# Designing a minibinder against DinB

The target is the bacterial damage-inducible protein DinB.

Target sequence: MHIPECYGYLRRSRRDLWACLEGVPDEVLSKPVLPGKRFHCVKDLILHIPMIEDSWIHEDILRDTPVWEGVAALAGAKDGPNYAAFPLDTLLDYWRQVEASTLGYLERLGPEERARLVVVNGSKGEEHFTVDGLLWHVMVHEIRHGAQIGVLLQQAGIKPPFLDLLNYLPTV

Starting binder: SYDLTKNPRLLRDGLVKALAAREENGDDVAYYKQVFADAFGVPVEELGMTNEEFDKFVEENEDWALAKYE

Structure prediction before any mutation:
């Protein structure tokens, strides 16, 4: 499965997630149920997922202005503990804008761009990754945190959406 | 005197390296301050922070810097 096909899956699965989230009481989305330092509630993850897509594509791959800098409603936002600082509609509107930006980039994604090396200075020091690898990292990252949101919704007594890849694959 | 906010990508990269150095070497603030300065691309003396101020700066920004890798 290629990157555009996998991103197509994410577009469809995230719409099912968004529809579910719009039916969840705000106090559930904002409740600090995660024990870690950086993410405390479902809303923190709803911001985190699109911020990571935005950051990797615009800050590291393209080295241009990330989408959040053009979203006035996110003024002062940082990835990490935001404690329901933003309405759900604000977070989902931001995510839609990141999606539109990513789709524009993917339309121009060719073999040379996929093979291009990007310098990443993470916890292991300086590393070089292909654009292809970083885009797969971004897509897998959404899947991981989407599953985490599903568990948190279930623990709150809310039926999570079924986001399994098989549910979205075309039959042959 | 140097505006660390002008290049958020380098700021994050420098903080991540400094945090790794802190985990490895503990209480040696001067050491991980030097690691940060090298990664950010400025002489350590141009950061405009004492060791105590730098340690506080790291604590205030570590959750932001590390969130990208979660």

All structures and binding outcomes here are a computer model's predictions, not measurements.

## Glu60Lys

What does Glu60Lys, in the binder's third helix, do to the starting design?

It is predicted to strengthen binding. Glu60 has no steady partner, whereas lysine rests against the target's Asp79, where a positive charge probably suits the acidic neighbor. This design becomes the reference, the best so far and the basis for further substitutions.

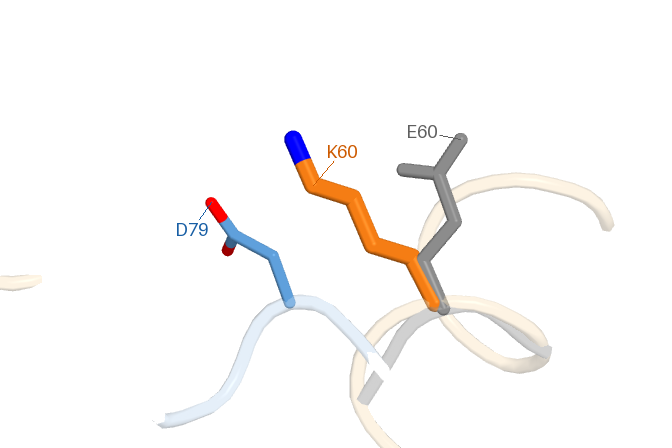
Glu60Lys beside target Asp79, with the old side chain (gray) overlaid on the new pose, the new one orange and the target blue. These views use one predicted model apiece and draw its polar contacts as dashes; the text goes by what most predictions agree on, which may be fewer bonds.

## Arg12Asn, Ala67Leu, Tyr69Ile and Glu70Tyr

How do Arg12Asn, Ala67Leu, Tyr69Ile and Glu70Tyr fare together?

They are computed to be highly unfavorable. In the reference, binder Arg12 and Glu70 form salt bridges with target Glu59 and Arg38, while Ala67 and Tyr69 touch target Phe39 and Trp56. The new binder cannot be placed reliably. Lost charge pairing may contribute, but no substitution is isolated.

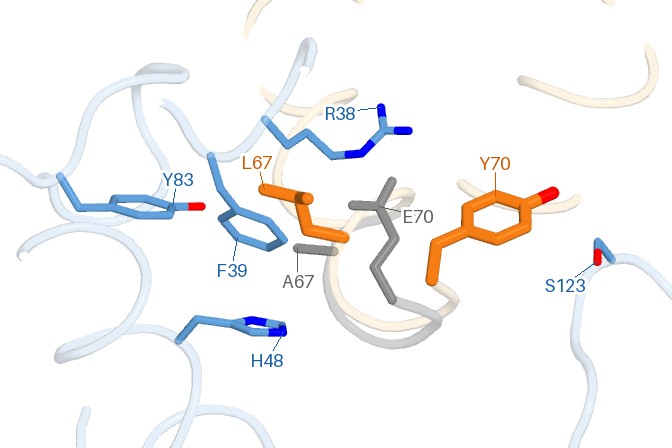
Glu70Tyr and Ala67Leu overlaid on the reference pose, near target Arg38 and Phe39.

## Lys60Arg, Asn61Glu, Lys68Ala and Glu70Pro

What follows from Lys60Arg, Asn61Glu, Lys68Ala and Glu70Pro, near the binder's C-terminus?

The set is predicted to destabilize the complex greatly, leaving its pose uncertain. In the reference, binder Asn61 hydrogen-bonds to target Lys78, and Lys68 pairs with target Asp60. Disrupting these links, or those at binder positions 60 and 70, could be responsible.

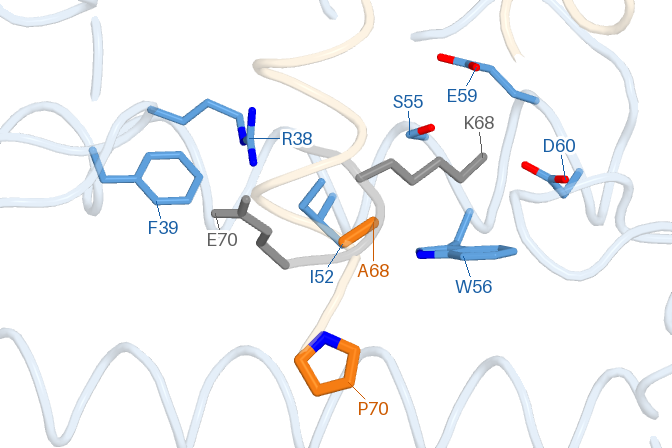
Lys68Ala and Glu70Pro on the reference pose, with target Arg38, Trp56 and Asp60.

## Lys68Ala

What about Lys68Ala alone?

Even this is expected to hurt severely, and no dependable pose emerges. From helix 3, Lys68 lies against the target's Ile52 and Trp56, hydrogen-bonds to its Ser55 and pairs with its Asp60. Lysine's long hydrocarbon stem and charged tip apparently suit this mixed surface, and alanine has neither.

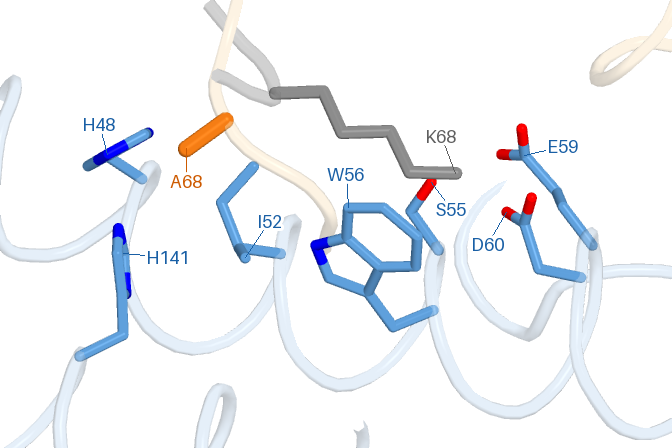
Lys68Ala on the reference pose, facing target Ile52, Ser55, Trp56 and Asp60.

## Arg9Gln, Asp13Gln and Lys68Phe

Do Arg9Gln, Asp13Gln and Lys68Phe help or hurt?

They are predicted to weaken binding sharply, with no clear placement. In the reference's first helix, Arg9 touches target Glu59, Asp60 and Arg63, and Asp13 touches target Asn121. Phenylalanine offers bulk but lacks Lys68's polar tip, which may be enough to explain the loss.

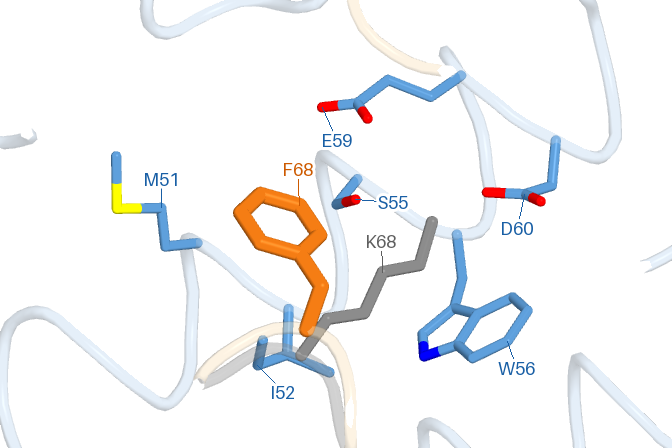
Lys68Phe overlaid on the reference pose, near target Ile52, Trp56 and Asp60.

## Asp13Leu, Asp63Phe, Ala67Val and Lys68Phe

How does the binder respond to Asp13Leu, Asp63Phe, Ala67Val and Lys68Phe?

This more hydrophobic set is computed to be very unfavorable. It removes the salt bridges from binder Asp63 and Lys68 to target Arg38 and Asp60. The new contacts are uncertain, but added nonpolar surface does not seem to compensate.

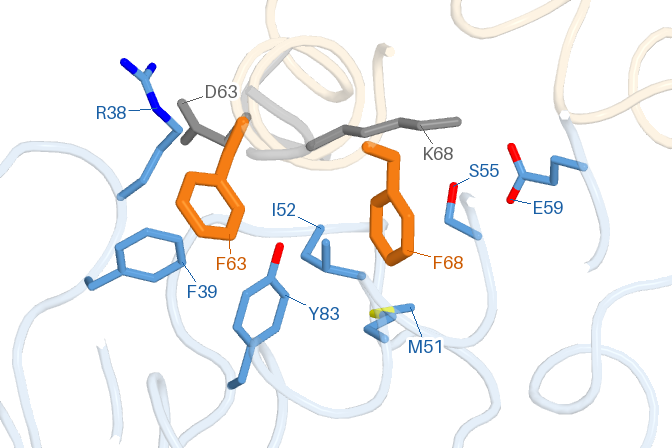
Asp63Phe and Lys68Phe on the reference pose, with target Arg38, Ile52 and Ser55.

## Thr5Asn, Pro8Ser, Asn25His and Asp63Asn

What is the effect of Thr5Asn, Pro8Ser, Asn25His and Asp63Asn?

Together they are predicted to stabilize the complex, and they become part of the reference. In the binder's opening loop, Asn5 hydrogen-bonds to target Lys78, which threonine only grazes. Ser8 trades proline's packing against target Glu59 and Pro66 for a hydrogen bond to Glu59. Asn63 loses the salt bridge but still touches target Arg38 and adds Pro81, while binder His25 has no steady partner. The new hydrogen bonds plausibly help, though credit cannot be divided.

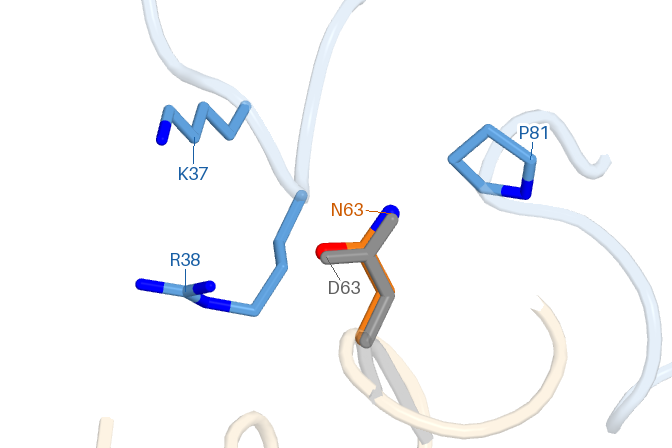
Asp63Asn among target Lys37, Arg38 and Pro81.

## Asn61Arg

Does Asn61Arg, in helix 3, change anything?

Predicted binding stays about the same, so the reference stands. Arginine exchanges a hydrogen bond to target Lys78 for packing there and a salt bridge with target Asp79. Losses elsewhere may offset this: binder Arg9 leaves target Asp60, and Lys68 loses its reference salt bridge with target Glu59.

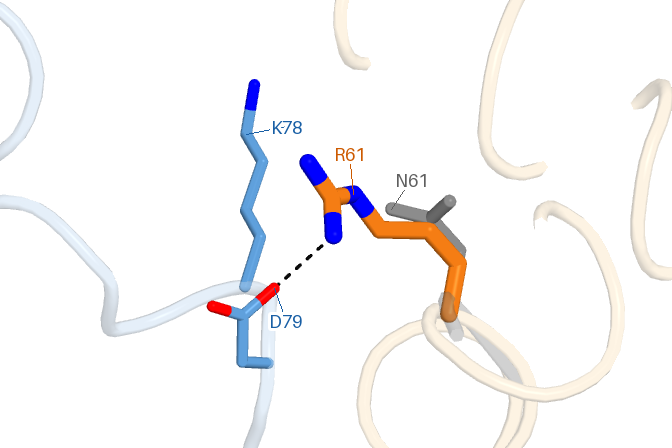
Asn61Arg beside target Lys78 and Asp79.

## Lys17Glu, Ala20Met, Lys60Phe and Leu66Arg

Where do Lys17Glu, Ala20Met, Lys60Phe and Leu66Arg lead?

They are expected to hurt greatly, and the pose becomes unreliable. Binder positions 17 and 20 have little or no contact in the reference. Likelier causes are removing Lys60's charge beside target Asp79 and replacing Leu66, which leans on target Arg38, with a like charge.

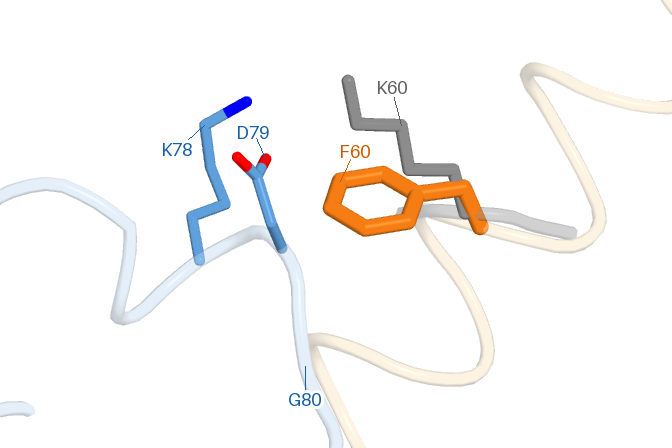
Lys60Phe on the reference pose, near target Lys78, Asp79 and Gly80.

## Asn5Tyr, Arg9His and Lys68Ser

How do Asn5Tyr, Arg9His and Lys68Ser compare with the reference?

Much weaker binding is predicted, without a trustworthy pose. Serine cannot reproduce Lys68's salt bridges to target Glu59 and Asp60. Replacing binder Arg9 at that patch, and Asn5 beside target Lys78, may add to the cost.

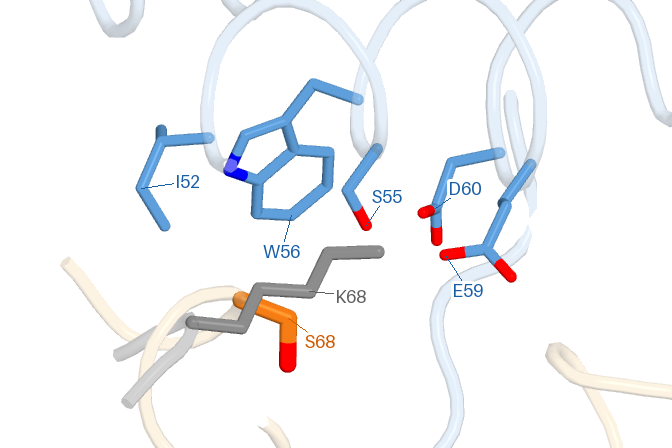
Lys68Ser with target Ser55, Trp56, Glu59 and Asp60.

## Arg9Asn

What does Arg9Asn do in helix 1?

It is computed to be strongly unfavorable. Asparagine escapes the like charge of target Arg63 and hydrogen-bonds to the target's Asp60 and Glu59 backbone, but binder Lys68 loses its salt bridge with Glu59. Arginine's reach and charge near these acids seem to matter more.

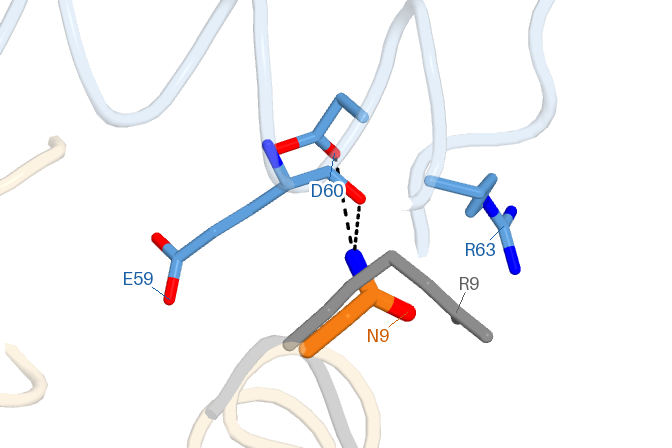
Arg9Asn beside target Glu59, Asp60 and Arg63.

## Ala20Phe, Asn61Asp, Leu66Pro and Lys68Asn

What happens with Ala20Phe, Asn61Asp, Leu66Pro and Lys68Asn?

The complex is predicted to be heavily destabilized, its geometry unresolved. Asparagine lacks the charge Lys68 offers target Glu59 and Asp60, and proline may distort helix 3 where Leu66 meets target Arg38.

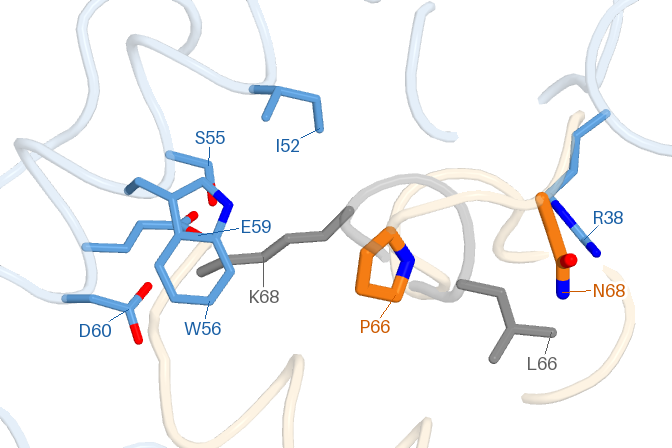
Lys68Asn and Leu66Pro on the reference pose, with target Arg38, Glu59 and Asp60.

## Arg9Ser

How does the smaller side chain of Arg9Ser fare?

It is predicted to weaken binding greatly. Serine touches target Glu59 but not Asp60 or Arg63, and binder Lys68 again loses its bridge to Glu59. This repeated loss suggests that Arg9 helps seat the lysine.

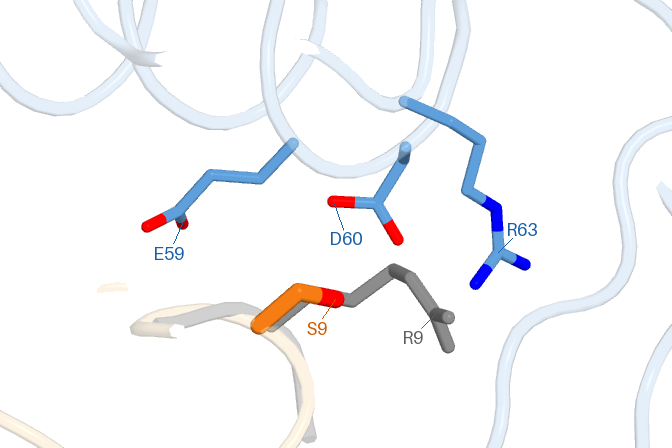
Arg9Ser near target Glu59, Asp60 and Arg63.

## Ser8Ala, Arg9Phe and Lys68Asn

What comes of Ser8Ala, Arg9Phe and Lys68Asn?

The combination is expected to hurt badly and yields no convincing pose. All three original side chains meet target Glu59, so that acid probably loses its hydrogen bond from Ser8 along with nearby positive charge.

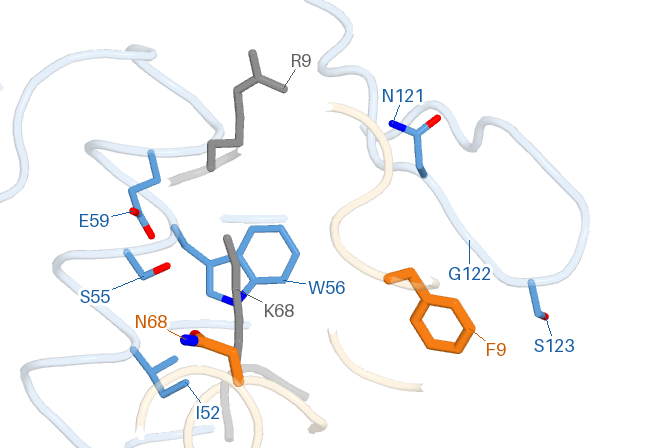
Lys68Asn and Arg9Phe with target Trp56, Glu59 and Asn121.

## Arg12Phe

Is Arg12Phe, in helix 1, favorable or unfavorable?

It is computed to be very unfavorable, leaving the binder's placement in doubt. Arg12 hydrogen-bonds to target Ser55 and pairs with target Glu59. Phenylalanine can do neither, which likely explains the drop.

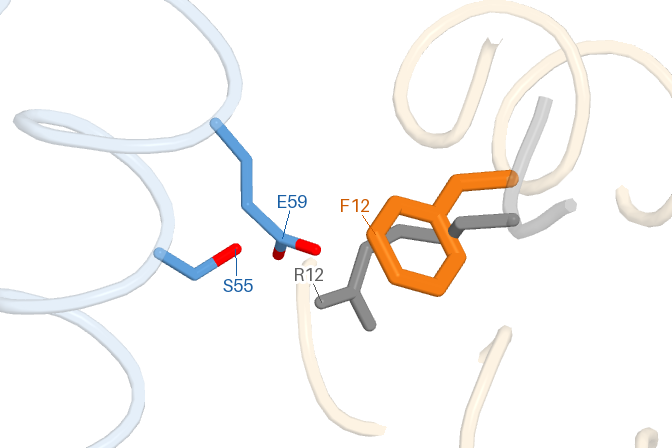
Arg12Phe beside target Ser55 and Glu59.

## Asp13Glu, Phe40Leu and Asn61Arg

What if Asp13Glu and Phe40Leu accompany Asn61Arg?

This design is predicted to strengthen binding and becomes the reference. Binder Glu13 keeps the contact with target Asn121, and position 40, in helix 2, still has no steady partner. Arg61 pairs with target Asp79 despite lying against the positive Lys78. Binder Lys60 and Asn63 gain hydrogen bonds to the backbone of target Gly80 and Arg38, while binder Arg9 and Glu70 lose some packing. Since Asn61Arg alone is neutral, the gain seems to need at least one companion, though their own contacts do not show why.

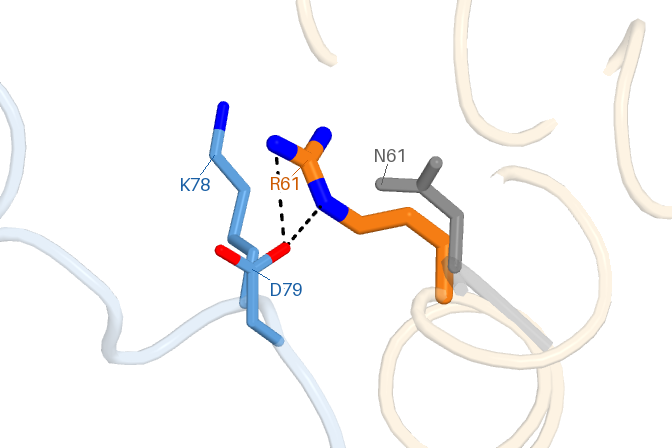
Asn61Arg next to target Lys78 and Asp79.

## Glu13Asp, Lys60Glu and Ala67Trp

What results from Glu13Asp, Lys60Glu and Ala67Trp?

They are predicted to destabilize the complex severely. Where Ala67 only brushes the target, tryptophan spreads over its Arg38, Phe39, His48, Met51 and neighbors. However, binder Glu60 loses the bonds to target Asp79 and Gly80, and Lys68 leaves target Ile52. Charge repulsion at position 60 or crowding by tryptophan could outweigh the added packing.

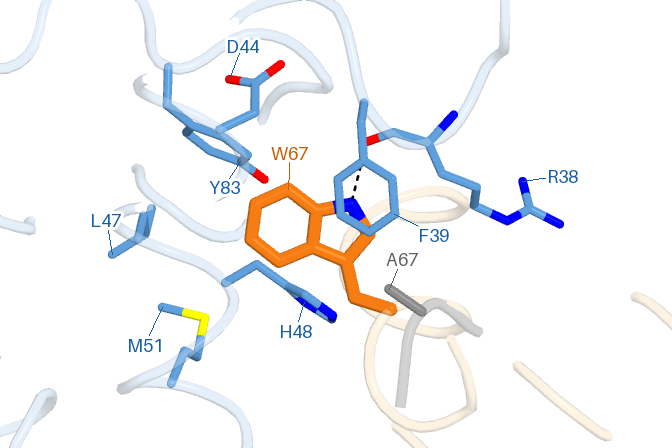
Ala67Trp among target Arg38, Phe39, His48, Met51 and Tyr83.

## The resulting binder

The best design carries Thr5Asn, Pro8Ser, Asp13Glu, Asn25His, Phe40Leu, Glu60Lys, Asn61Arg and Asp63Asn, and is predicted to bind far more strongly than the start.

Final sequence: SYDLNKNSRLLREGLVKALAAREEHGDDVAYYKQVFADALGVPVEELGMTNEEFDKFVEKRENWALAKYE

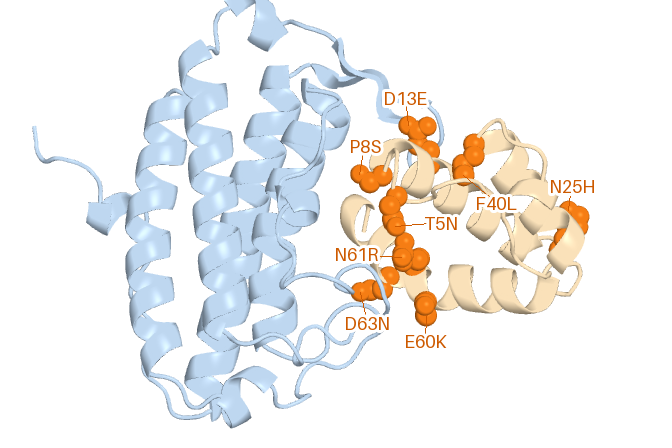
The final complex, with the target pale blue, the binder pale orange and side chains that differ from the start as orange spheres.

The predictions favor long, positive side chains at binder positions 9, 12 and 68, facing the target helix that bears Ser55, Glu59 and Asp60. Single substitutions support each of these. They also favor lysine over glutamate at binder position 60, beside target Asp79.

With support only from combinations, they favor hydrogen-bonding Asn5, Ser8 and Asn63, and Arg61 alongside Glu13 and Leu40. Binder Val16, Trp64, Leu66 and Tyr69 supply packing, while Glu62 and Glu70 pair with target Lys37 and Arg38, though none is tested alone.

The main thing to avoid is a short or aromatic neutral residue in place of Arg9, Arg12 or Lys68. Extra hydrogen bonds or hydrophobic bulk do not rescue predicted binding in the designs that give up these positive charges.